# Designing a minibinder against PatD

The target is the heterocyst frequency control protein PatD, from unclassified Cyanobacteriota.

Target sequence: MLPPTHQKTYEKFKQSLVKLMEWQSEGQFSPKWGRDLSQLLLKAQTIFQFEVLVLDNEQLPPDLAYVLQSCETEIHKQLRLLLMDAHYLQSARHPETIHNRIELFRDRLSRLINDCHQLLQ

Starting binder sequence: MNLKRKFRKLKKIIKFSQTPKSKKAYKKLKKEVDELEKDSDEDEDEAEKKLEELKEKARKIFEKD

None of these binders was made or assayed, so every structure and binding effect is a computed prediction.

## The binder's N-terminus and helix 3

What does M1Q do in the binder's opening loop?

Predicted affinity decreases. Met1 rests against target Asp56, whereas the glutamine variant cannot be placed reliably on the target. Methionine's less polar side chain may suit this spot better. The starting design remains the running best.

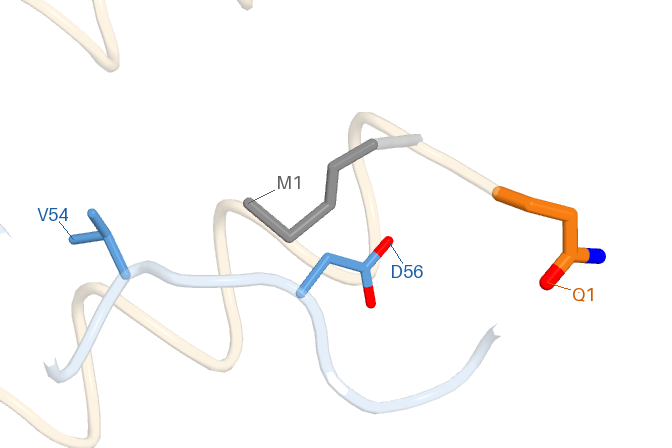
M1Q, overlaid on the earlier design's pose, with the old side chain in gray, the new one in orange and target Val54 and Asp56 in blue. These views use one predicted model apiece and draw its polar contacts as dashes; the text counts only contacts that most of the models share.

How does the binder fare with R59Y in helix 3?

This step lowers predicted affinity and is dropped. Arg59 lies against target Phe50, and although tyrosine could in principle pair with that ring, no dependable binding arrangement emerges. Arginine's reach, flexibility or charge may matter here.

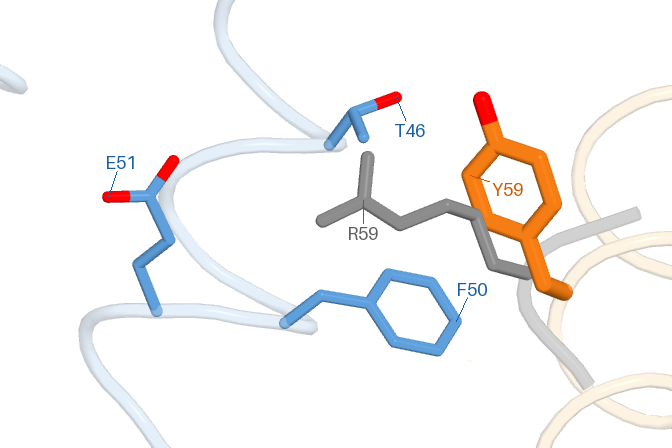
R59Y with target Thr46, Phe50 and Glu51.

## Polar contacts along helix 1

What follows from S17A in the binder's helix 1?

Predicted affinity increases, and S17A joins the running best. Ser17 forms a hydrogen bond with target Gln49, which alanine only grazes, and the backbone of binder Phe16 loses its own bond to Gln49 too. These losses do not explain the gain. Possibly alanine's preference for helices outweighs hydrogen bonds that water could also supply.

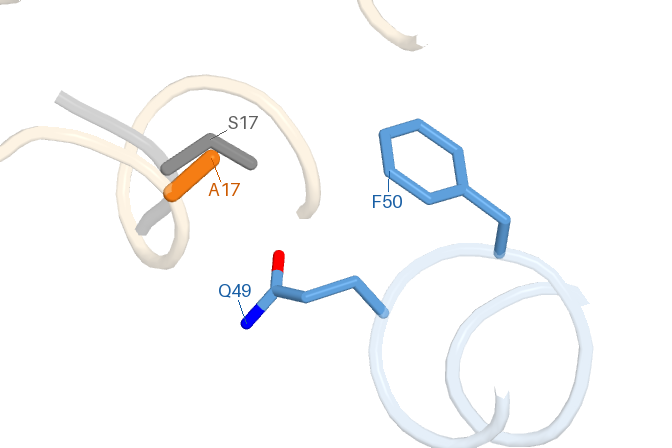
S17A with target Gln49 and Phe50.

Earlier in the same helix, what is the effect of R8F?

There is a decrease in predicted affinity, so Arg8 stays. Its salt bridge to target Glu58 disappears, and phenylalanine finds no lasting partner. Binder Arg5 also loses its salt bridge to target Asp56 and its contact with target Gln59. This acidic loop appears to prefer a positive charge to an uncharged ring.

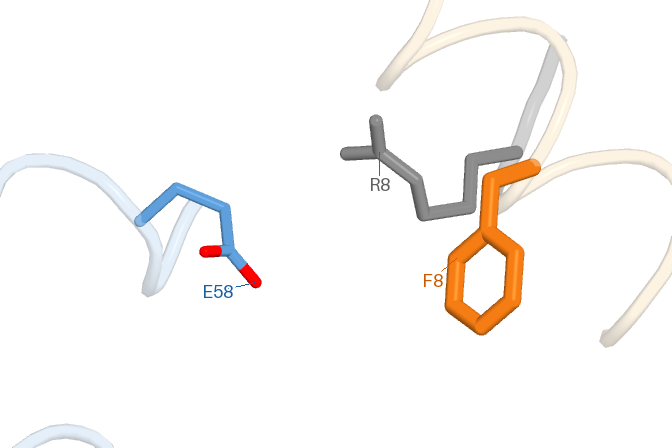
R8F with target Glu58.

## Helix 3 and the surface around target Phe50

Where does R59L take the design?

Predicted affinity decreases sharply. Binder Arg59 leans on target Phe50, but with leucine the complex has no well-defined arrangement. Taken with the tyrosine result, this suggests that an aromatic neighbor is not reason enough to make a position hydrophobic. Arginine is kept.

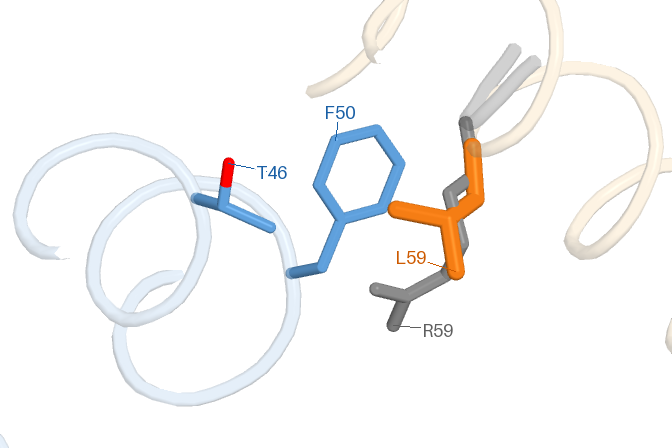
R59L with target Thr46 and Phe50.

One turn along the binder's helix, what does F62V do?

It brings a large decrease in predicted affinity and is discarded. Phe62 spreads across target Leu42, Gln45, Thr46, Gln49 and Phe50, while the valine variant's placement is uncertain. Valine is probably too short to cover this patch, and its branching near the backbone is poorly suited to a helix.

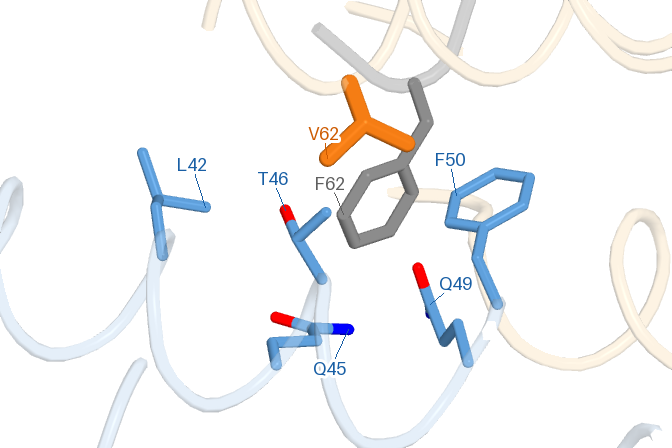
F62V with target Leu42, Gln45, Thr46, Gln49 and Phe50.

How does F62K compare with the running best?

Predicted affinity decreases, and Phe62 remains. Lysine reaches target Phe50 and forms a hydrogen bond with target Gln45, while the backbone of binder Phe16 regains its bond to target Gln49. However, the ring's packing against target Leu42, Thr46 and Gln49 is gone. The added hydrogen bonds apparently do not make up for that coverage.

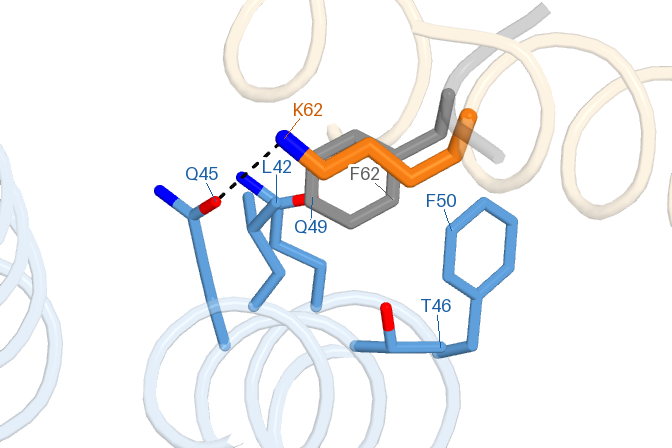
F62K with target Leu42, Gln45, Thr46, Gln49 and Phe50.

## Helix 1 near target Gln49 and His76

What happens when the binder carries F16E?

The replacement lowers predicted affinity and is set aside. Phe16 sits against target Leu53 and His76, and glutamate keeps only the histidine contact. Binder Lys12 also loses its salt bridge to target Glu72, although binder Arg59 gains one to target Glu51. Losing hydrophobic contact while bringing a negative charge near Glu72 is a plausible cause.

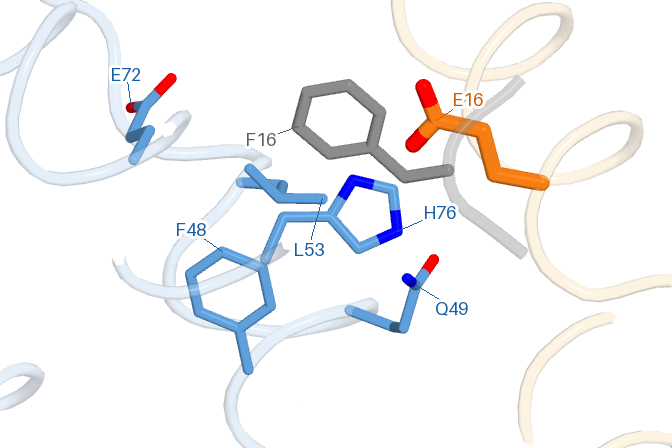
F16E with target Phe48, Gln49, Leu53, Glu72 and His76.

At the neighboring binder position, what comes of A17M?

Predicted affinity falls steeply, so alanine is retained. Ala17 just brushes target Gln49, and the methionine variant yields no trustworthy model of the complex. A light contact need not mean spare room, and a long side chain may crowd the target here.

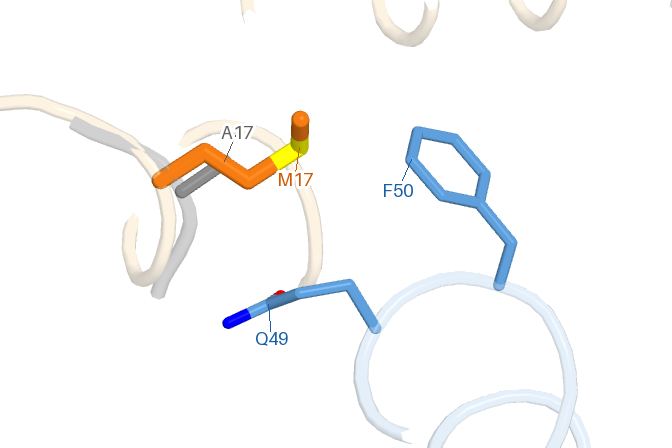
A17M with target Gln49 and Phe50.

## Helices 1 and 3 along the target's helical face

How does the design respond to K55F in the binder's helix 3?

A large decrease in predicted affinity results, and Lys55 stays. Lysine makes only glancing contact with target Phe50 and Val54, and with phenylalanine the binder's position becomes unclear. Such faint contacts do not account for so large an effect.

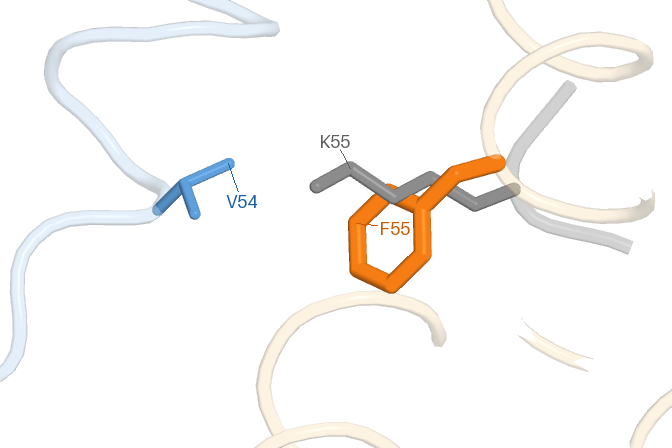
K55F with target Val54.

What does F16A do in the binder's helix 1?

Predicted affinity decreases greatly, leaving the running best unchanged. Alanine lacks the ring that meets target Leu53 and His76, and no reliable bound arrangement is found. The decrease exceeds that for glutamate, which still reaches His76, suggesting that this position needs a side chain large enough to engage the target.

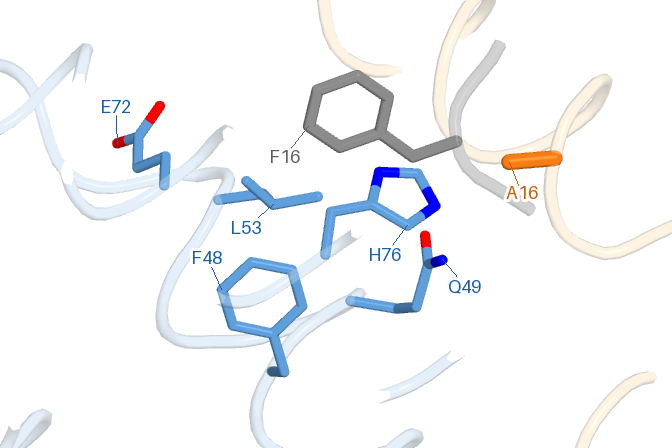
F16A with target Phe48, Gln49, Leu53, Glu72 and His76.

Next door on the binder, what is the result of A17V?

This step decreases predicted affinity and is not kept. Alanine's faint contact with target Gln49 gives way to a complex too uncertain to interpret. Valine is bulkier than alanine and less comfortable in a helix, and either property could be responsible.

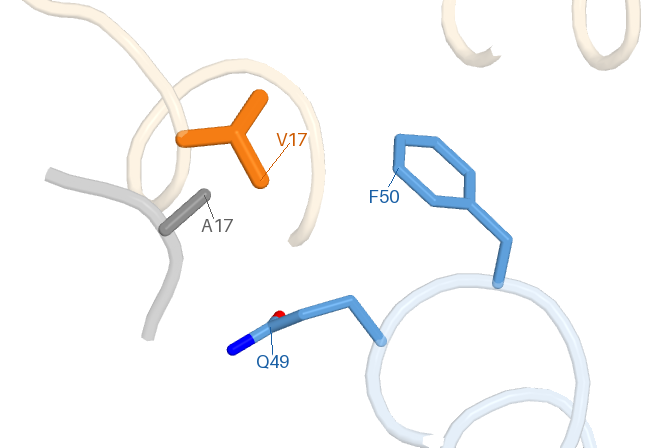
A17V with target Gln49 and Phe50.

How does F62L fare in the binder's helix 3?

Predicted affinity goes down, so phenylalanine keeps its place. Leucine preserves the contacts with target Leu42, Thr46, Gln49 and Phe50 but misses Gln45, and binder Arg5 loses touch with target Gln59. Since valine, lysine and leucine all fall short, the broad, flat ring seems to matter beyond hydrophobicity alone.

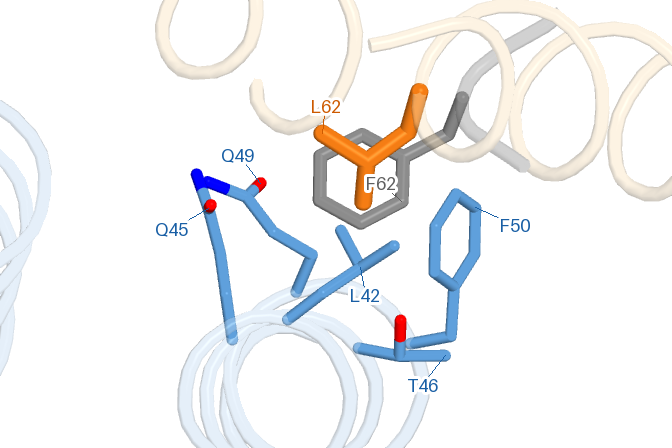
F62L with target Leu42, Gln45, Thr46, Gln49 and Phe50.

In the binder's helix 1, what is the effect of F16W?

Predicted affinity increases greatly, and the running best becomes F16W/S17A. Tryptophan keeps phenylalanine's contacts with target Leu53 and His76 and extends to target Phe48, Glu72 and Thr73. Its larger ring system probably fills a surface that phenylalanine only partly covers, which also fits the losses with glutamate and alanine.

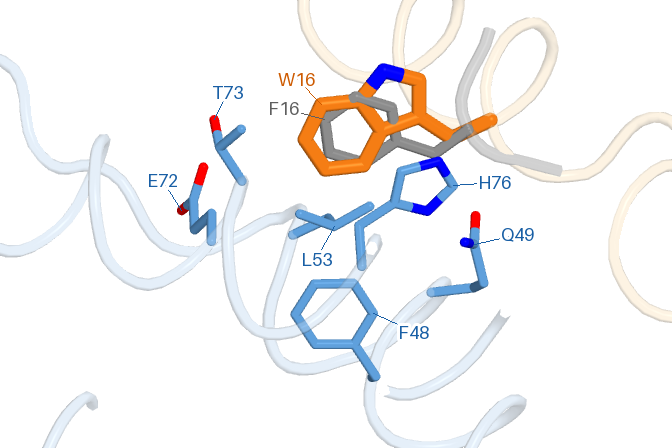
F16W with target Phe48, Gln49, Leu53, Glu72, Thr73 and His76.

## The N-terminal loop and helix 1

With Trp16 and Ala17 in the binder, what does M1Q do?

Predicted affinity decreases, as it does in the starting design, and Met1 is kept. This time the complex can be interpreted: methionine's contact with target Asp56 is lost, glutamine makes no persistent contact, and binder Arg5 loses its salt bridge to target Glu58. Met1 may help hold this end of the binder against the acidic loop.

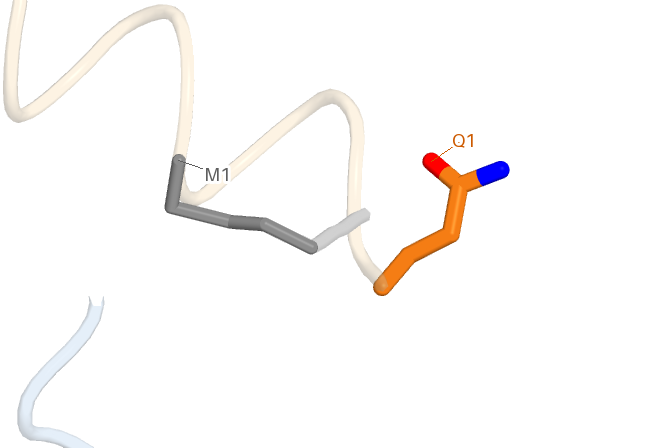
M1Q, with the earlier binder overlaid on the new pose and no target residue near enough to draw.

One residue along the binder's loop, what follows from N2S?

Predicted affinity is essentially unchanged, and the running best keeps Asn2. Neither asparagine nor serine engages the target consistently, which probably explains why exchanging these small polar residues matters so little.

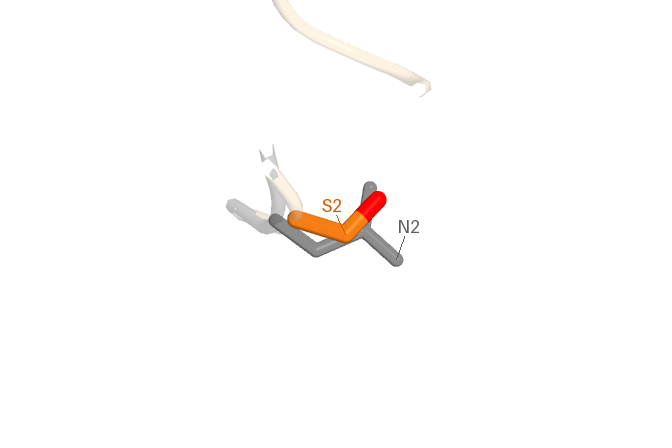
N2S, with no target residue close enough to be shown.

What does A17Q bring to the binder's helix 1?

It causes a steep decrease in predicted affinity and is dropped. Alanine skims target Gln49, and although glutamine could in principle form a hydrogen bond there, the variant has no convincing placement. Polar glutamine and nonpolar methionine both do badly, which points to size more than polarity.

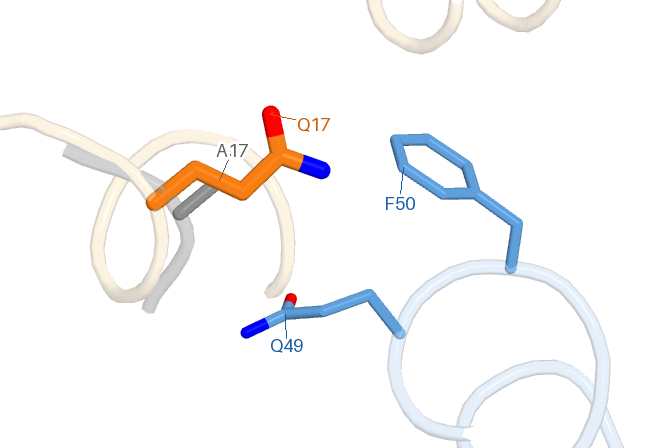
A17Q with target Gln49 and Phe50.

## The whole interface

The best design overall is F16W/S17A. Its predicted affinity is far higher than that of the starting design, and its interface is modelled with confidence.

Final binder sequence: MNLKRKFRKLKKIIKWAQTPKSKKAYKKLKKEVDELEKDSDEDEDEAEKKLEELKEKARKIFEKD

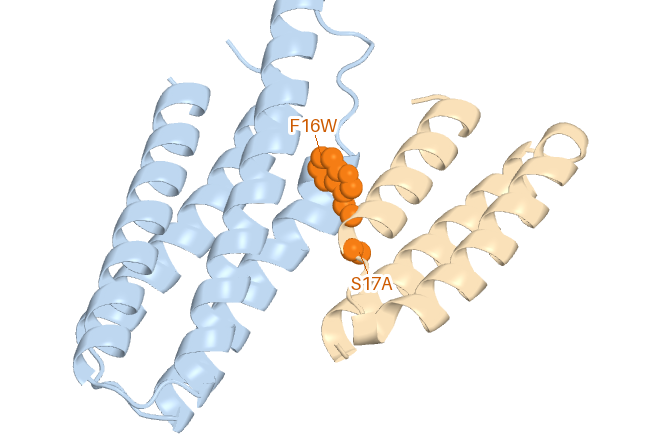
The final complex, with the target in pale blue, the binder in pale orange and the side chains changed by F16W/S17A as orange spheres.

## What PatD wants from a binder

The predictions favor large aromatic side chains at binder positions 16 and 62. Trp16 spans target Phe48, Leu53, Glu72, Thr73 and His76, while Phe62 covers target Leu42, Gln45, Thr46, Gln49 and Phe50. Binder Ile13, Ala58 and Arg59 add packing around target Phe50. At binder position 17, small, helix-friendly alanine is the best of the residues tried.

The modelled interface also pairs positive charges on helix 1 with the target's acids. Binder Arg5 meets target Asp56 and Glu58, binder Arg8 meets Glu58, and binder Lys12 meets target Glu72. Binder Lys9 forms hydrogen bonds to the target backbone at Leu53 and Leu55, and binder Met1 rests against Asp56.

On the binder, the predictions argue against smaller or charged residues at 16 and 62, side chains bulkier than alanine at 17, and glutamine in place of Met1. They also disfavor the hydrophobic or aromatic replacements tried at Arg8, Lys55 and Arg59, even where a nonpolar target surface lies close by.